Q: What surface of the target does the binder cover?

A: The target is a cupin domain-containing protein from Bacteroidota, possibly one domain of a longer chain. The minibinder lays its first and third helices across a largely hydrophobic face of beta strands and the loops around it. All structures and binding outcomes here come from computation, not measurement.

Q: The target sequence is: MDFANKVEQSEAIILLEKSDREFISLFKKELLSVEIYKPNRIDKQTPHDRDEFYLIISGEGKFQLQEDITAFKPGDFIYVPAHADHKFIEFSDNFITWVFFIG

The starting binder is: GLSPPVRAFFAVFRRILLLALQIILSGGPTPAQRRQWEELEEEIEEQETPETRERRRRFGPYLRKLRAVLFGLPARQ

Co-folded model of the target and the binder:
Amino acid sequence: MDFANKVEQSEAIILLEKSDREFISLFKKELLSVEIYKPNRIDKQTPHDRDEFYLIISGEGKFQLQEDITAFKPGDFIYVPAHADHKFIEFSDNFITWVFFIG
Amino acid sequence: GLSPPVRAFFAVFRRILLLALQIILSGGPTPAQRRQWEELEEEIEEQETPETRERRRRFGPYLRKLRAVLFGLPARQ
């Protein structure tokens, strides 16, 4: 899959908000998927088969990984091992994050 | 928390993923970004400690394959 034209982060956010979806894909080729994600009030994720990384764009809240709960803020980088239970459990209305799936 | 060597490993890996994101958002890679990627791969290889062993085994192959995906070159083993 070839790269798309240049897309700034602000444009990706607008595309997400116009889509009426919680996420859209920015890149998907072989082992790598990159999405922009904005959960609506409740994060109902289930464990994924691939390693997952979050890079927080905006917002603040708490993230649960297995039994561990940590606060998050813009710029934070979060690793989620494949098959690990996880979810964002408290987050502000403006929470948006990049998601990388690898594997 | 994570031990200092494991935190250092993920600090470099974060920079790799940020570079991947920059390539994706800009519409494709440049030769300068290829060199940055190779430098970051070298930094990961310098993280050879017992504490990073499992992480290096899991994520090392990813680095070679990600390079192929983003720069259009076959992965080398």

How do they fit together?

A: The binder's helix 1 sets F10, F13, L17, L18, L21, I24 and L25 along the strands, among target aromatics such as F53, F77, W98 and F100. From helix 3, R58 and Y62 meet the target's D51, while L66 and V69 lie around target residues 27 to 32. Each binder mutant is compared with the parent, the best design so far.

Q: What does F10V/Y62F do?

A: Predicted binding is reduced. In helix 1, the smaller V10 touches the target's F77 instead of Y79. In helix 3, F62 lacks the hydroxyl that hydrogen-bonds to the target's D51, and it leans toward F53. Either mutation could be responsible.

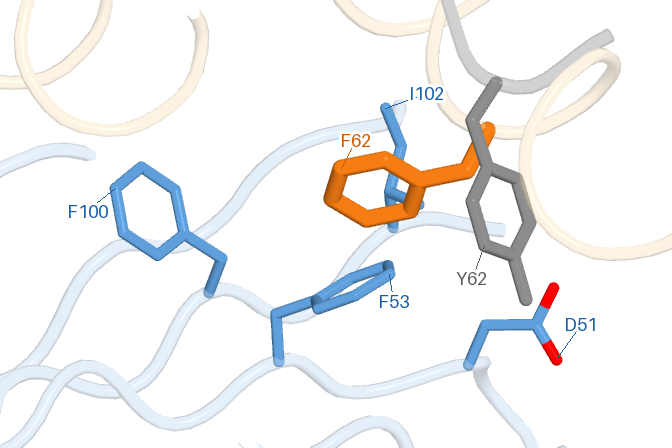
Y62F near target D51, F53, F100 and I102, with the old binder laid onto the new pose; the old side chain is gray, the new one orange and the target's residues blue. Dashes in these pictures mark polar contacts in a single prediction; some don't hold up in repeat predictions, and the text doesn't count them.

Q: And Q22D/S26A?

A: This mutant comes out ahead in the prediction and becomes the parent. Both positions are in helix 1: residue 22 has no lasting target contact before or after, and residue 26 only grazes the target's K6. Alanine generally favors a helix more than serine does, but the contacts do not explain the gain.

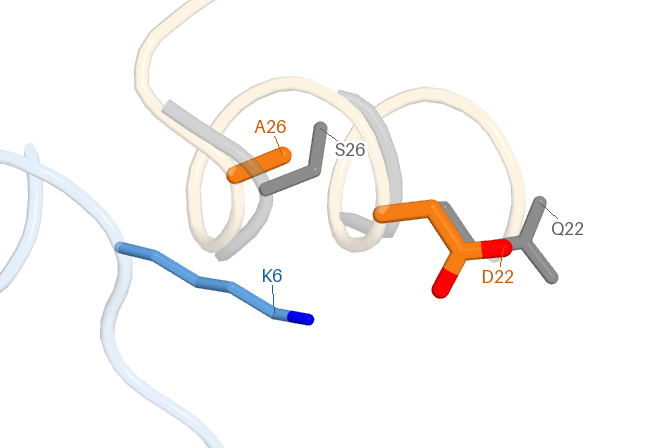
S26A and Q22D, with target K6.

Q: What about A26W/R58K?

A: The modelled interface deteriorates. The large W26 rests against the target's K6, and K58 preserves the salt bridge to the target's D51. However, the binder's Y62 loses a hydrogen bond that the parent makes to the backbone of target I102. Added contact at the rim may not make up for that disturbance.

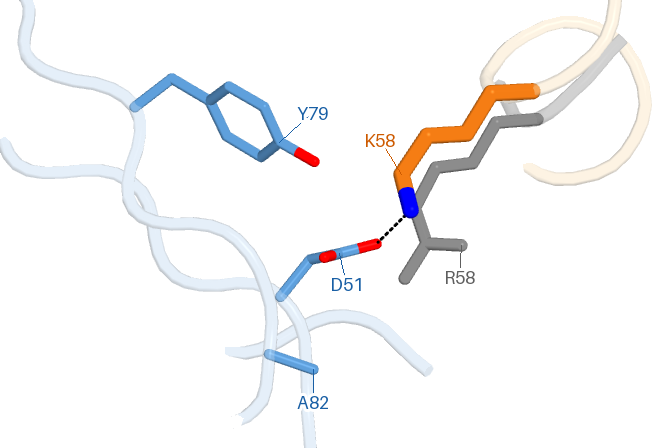
R58K beside target D51, Y79 and A82.

Q: How does F59I/K65R fare?

A: Predicted binding is improved, so the parent now carries Q22D/S26A/F59I/K65R. Both new residues, in helix 3, keep their partners on the target: F53 and Y79 for I59, and L31 for R65. The binder's L66 also picks up contact with target I102. The helix may sit more snugly, though neither mutation can be credited alone.

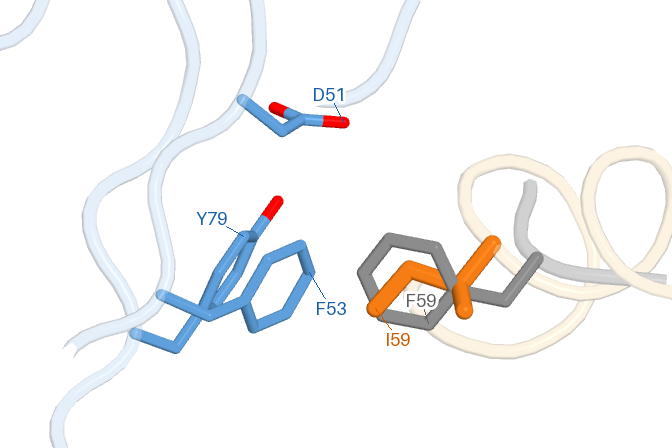
F59I beside target D51, F53 and Y79.

Q: What happens with I44L/Y62F?

A: It falls far behind in the prediction. Position 44, in helix 2, stays clear of the target. The parent's Y62 hydrogen-bonds to both the target's D51 and the backbone of I102, whereas F62 can do neither and also leaves L31 and G103. Helix 1 sheds contacts too. The missing hydroxyl is the likelier cause.

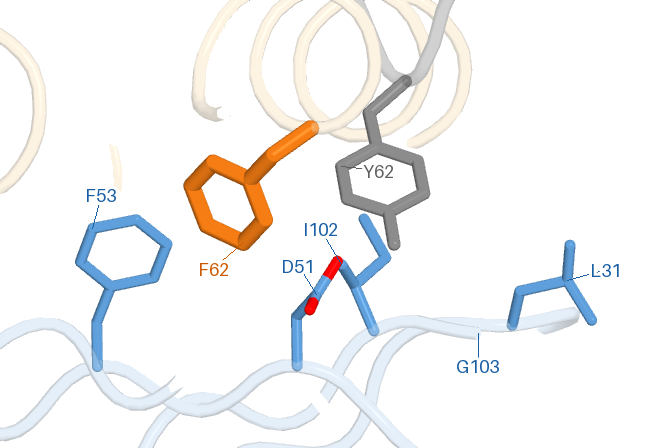
Y62F among target L31, D51, F53, I102 and G103.

Q: And I24A/L66F?

A: The pair is predicted to be very harmful. Near the end of helix 1, A24 still touches the target's F27 but is too short to reach V34. In helix 3, the bulkier F66 trades the target's L31 for F53, and the salt bridge from binder R58 to target D51 disappears. Shrinking one hydrophobic residue and enlarging another apparently fails to preserve the fit.

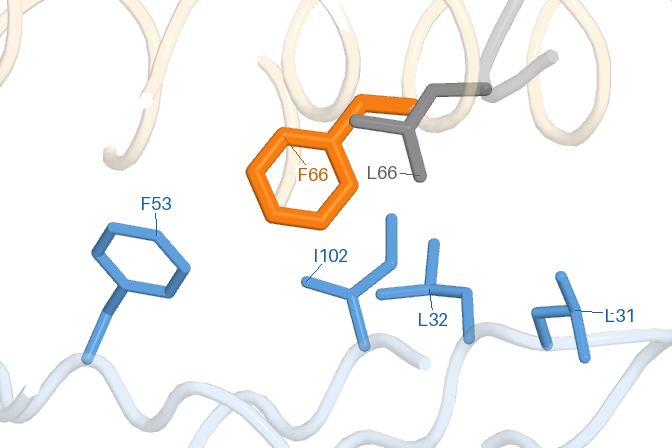
L66F among target L31, L32, F53 and I102.

Q: What does I24A/G72S give?

A: Predicted binding is greatly reduced. S72, in helix 3, adds a hydrogen bond to the target's K29, but A24 again misses V34. The binder's I59 also leaves target F53 and Y79, and Y62 loses its bond to the target backbone. A peripheral hydrogen bond seems poor compensation for lost packing.

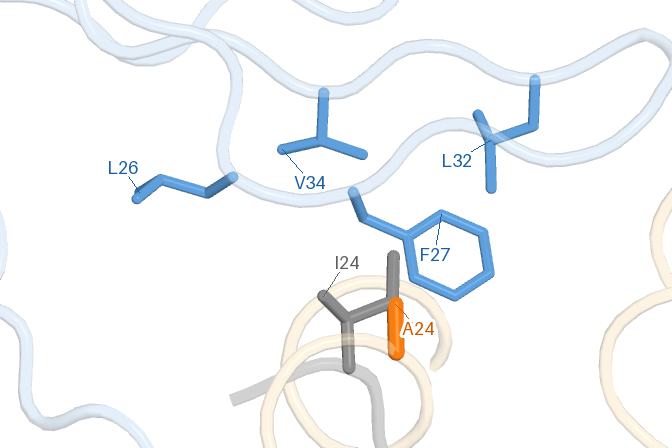
I24A near target L26, F27, L32 and V34.

Q: How about I24A/Y62F?

A: The modelled interface deteriorates sharply. A24 gives up the target's V34, F62 forfeits both tyrosine hydrogen bonds, and the binder's F10 and L17 lose target Y79 and F100, respectively. Binder R65 now forms a salt bridge with target D51, but this does not appear to replace the tyrosine's role.

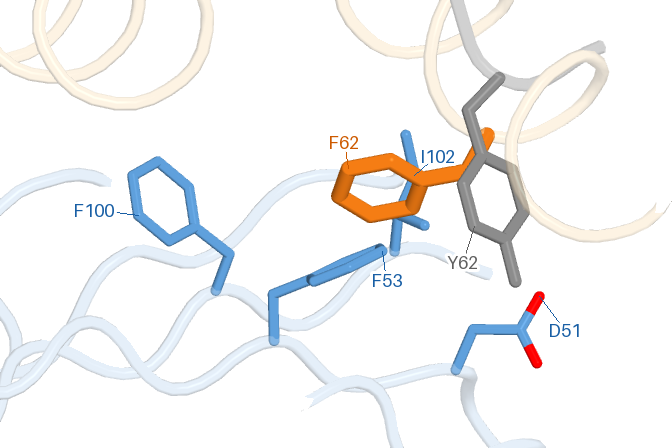
Y62F near target D51, F53, F100 and I102, with the old binder laid onto the new pose.

Q: What comes of L66F/A75Q?

A: This mutant lands well behind the parent in the prediction. The binder's position 75, in its tail, holds no stable contact either way. F66 keeps the target's L32 and I102 but drops L31, and nearby binder Y62 loses its bond to the target backbone. A rigid ring may displace helix 3 where leucine fits.

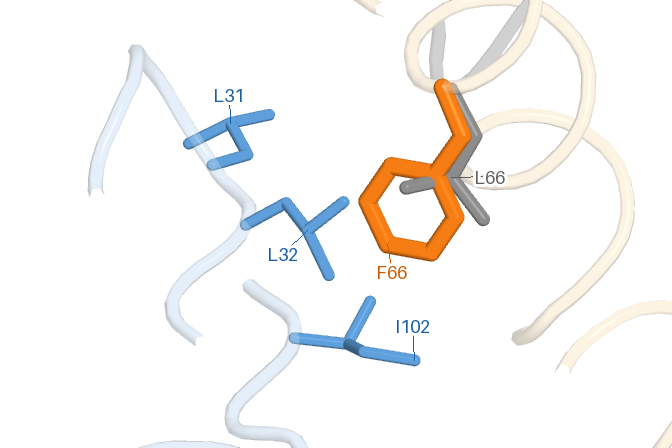
L66F beside target L31, L32 and I102.

Q: And F10V/L66F?

A: Predicted binding drops steeply. The parent's F10 spans the target's F77 and Y79, whereas V10 reaches only F77. F66 swaps target L31 for F100, and the bond from binder Y62 to the target backbone is again absent. A new aromatic contact need not mean a better fit.

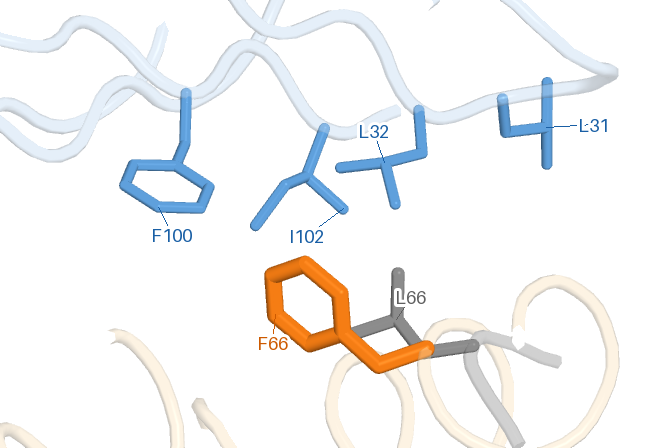
L66F among target L31, L32, F100 and I102.

Q: What about F10V/I24A?

A: Together they are predicted to be severely harmful, and no reliable binding pose emerges, so new contacts cannot be described. In the parent, F10 covers target F77 and Y79, and I24 covers target F27 and V34. Trimming both plausibly loosens helix 1 at each end.

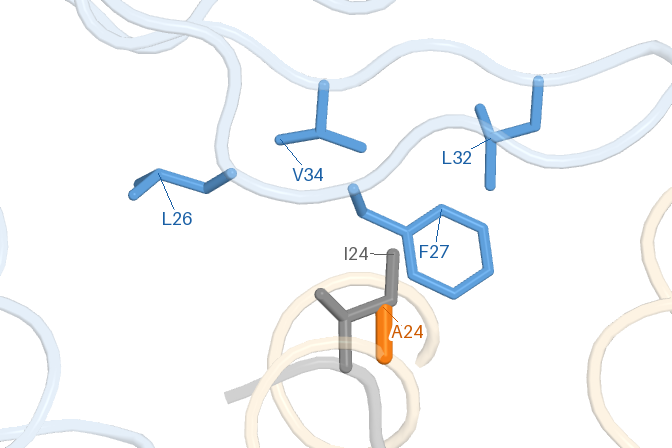
I24A near target L26, F27, L32 and V34.

Q: How does L18E/Y62F do?

A: It comes out far behind in the prediction. In helix 1, L18 lies against the target's L55, which E18 only brushes; a carboxylate is a poor partner for a hydrophobic side chain. F62 again lacks the hydrogen bonds to target D51 and I102, so the cost of L18E itself is unclear.

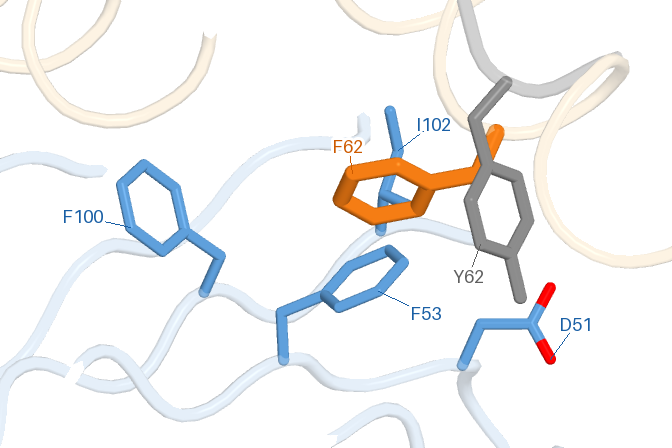
Y62F near target D51, F53, F100 and I102, with the old binder laid onto the new pose.

Q: What happens with Y62F/L66F?

A: The modelled interface deteriorates badly. These residues sit one turn apart in helix 3, and both lose the target's L31. F62 stays against target I102 and G103 but no longer engages D51. Hydrophobic contact alone seems insufficient beside that acidic residue.

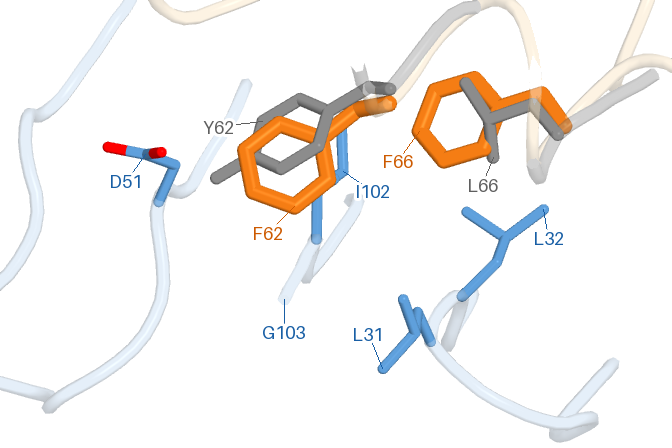
Y62F and L66F among target L31, L32, D51, I102 and G103.

Q: And R55V/L66F?

A: Predicted binding is much reduced. The binder's R55, in helix 3, only skims the target's Y79, and V55 has no consistent contact. F66 again lets go of target L31, while binder Y62 loses its bond to the target backbone. The recurring pattern casts suspicion on F66, although it never appears alone.

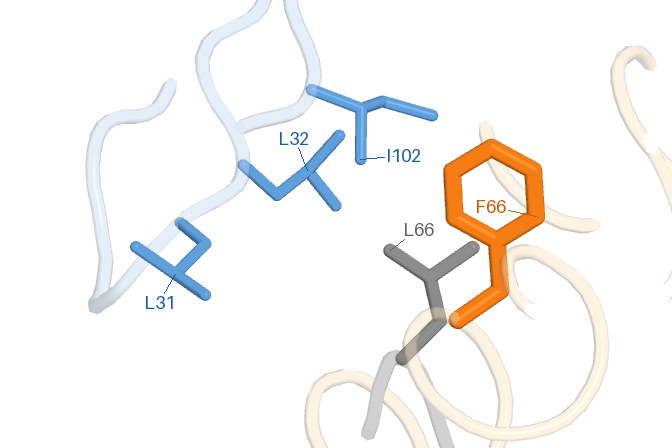
L66F beside target L31, L32 and I102.

Q: What does G27L/E46A do?

A: The pair is predicted to be highly harmful, leaving the binder's placement uncertain. The parent's G27, in the loop after helix 1, hardly meets the target's N5, and E46, in helix 2, has no regular target contact. Contacts therefore do not explain the result. Glycine may allow a turn that leucine strains.

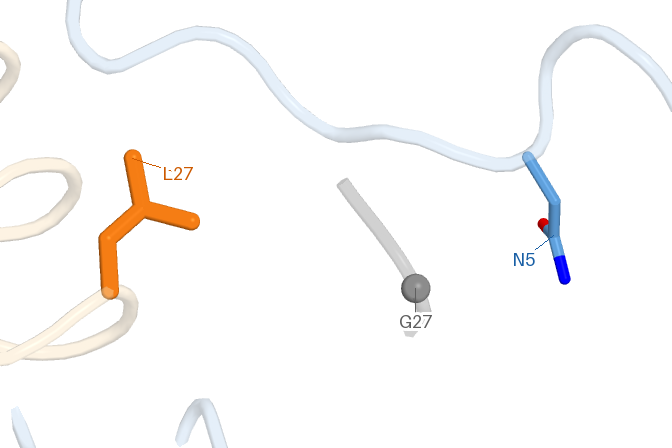
G27L near target N5, with the mutant laid onto the parent's pose.

Q: How about Y62L/L70Y?

A: This mutant trails far behind in the prediction and has no dependable pose. Leucine at 62 offers neither the ring nor the hydroxyl that engage target D51 and I102. Farther along helix 3, L70 lightly touches target F27 and L32, where a tyrosine might be crowded.

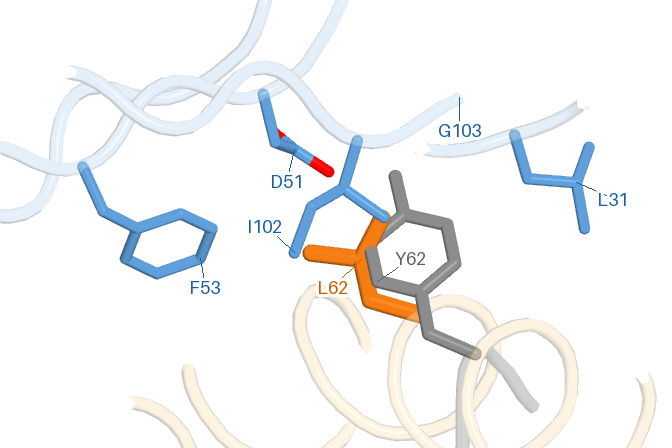
Y62L near target L31, D51, F53, I102 and G103.

Q: And F13K/Q77L?

A: Predicted binding is drastically reduced, with no trustworthy arrangement of the complex. The parent's F13, in helix 1, nestles against the target's F53 and F77, while its terminal Q77 has no persistent contact. Putting a charge into that aromatic patch is the more plausible problem.

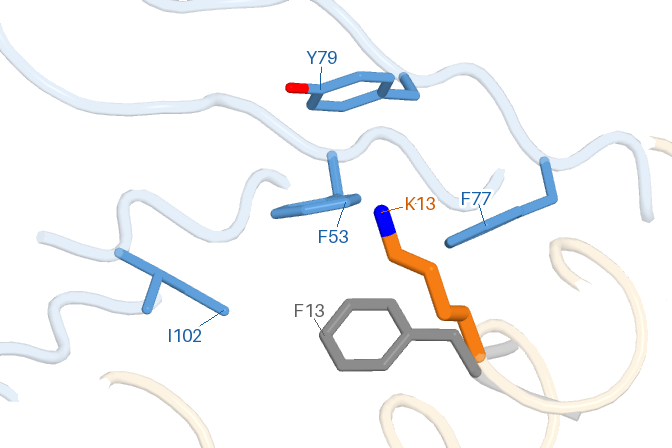
F13K near target F53, F77, Y79 and I102, with the mutant laid onto the parent's pose.

Q: What about L17I/L25Y?

A: The modelled interface deteriorates greatly, and the pose is unresolved. In helix 1, the parent's L17 sits among target F53, F77 and F100. Its L25 contacts target V7 and W98 and forms a backbone-to-backbone hydrogen bond with V7. Isoleucine branches closer to the backbone and tyrosine is larger, so either could upset a close fit.

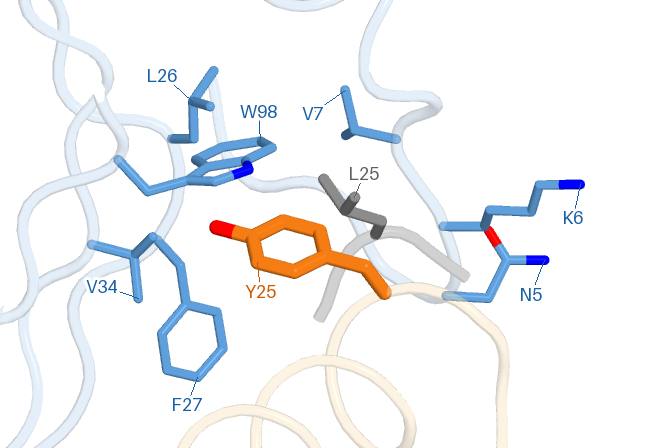
L25Y near target N5, K6, V7, L26, F27, V34 and W98.

Q: Which design is best overall?

A: The one carrying Q22D/S26A/F59I/K65R. It comes out far ahead of the start in the prediction, and its interface is modelled with confidence.

Its sequence is: GLSPPVRAFFAVFRRILLLALDIILAGGPTPAQRRQWEELEEEIEEQETPETRERRRRIGPYLRRLRAVLFGLPARQ

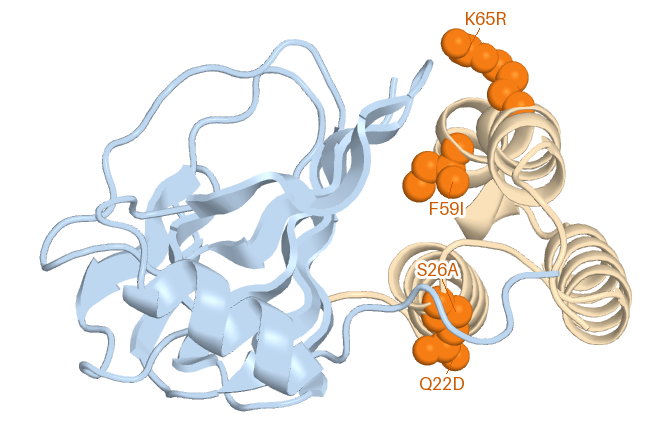
The whole final complex, with the target pale blue, the binder pale orange and the side chains that differ from the start as orange spheres.

Q: What does this target want from a binder?

A: The predictions favor a continuous hydrophobic stripe on helix 1: aromatic F10 and F13 over the target's F53, F77 and Y79, then aliphatic L17, L18, L21, I24 and L25 across the target's L55, F100, W98, F27, V34 and V7. Binder R14 adds a hydrogen bond to the backbone of target G75.

On helix 3, they favor a positive charge at 58 for target D51, tyrosine at 62 to hydrogen-bond with target D51 and the I102 backbone, and leucine at 66 against target L31, L32 and I102. Binder I59, R65 and V69 fill out this side.

They argue against removing the hydroxyl at binder position 62, putting a ring at 66, shrinking 10 or 24, or adding charge at 13 or 18, and they suggest caution with the glycine at 27. Because every mutation comes paired with another, these preferences are inferences, best supported where the pattern recurs, at 24, 62 and 66.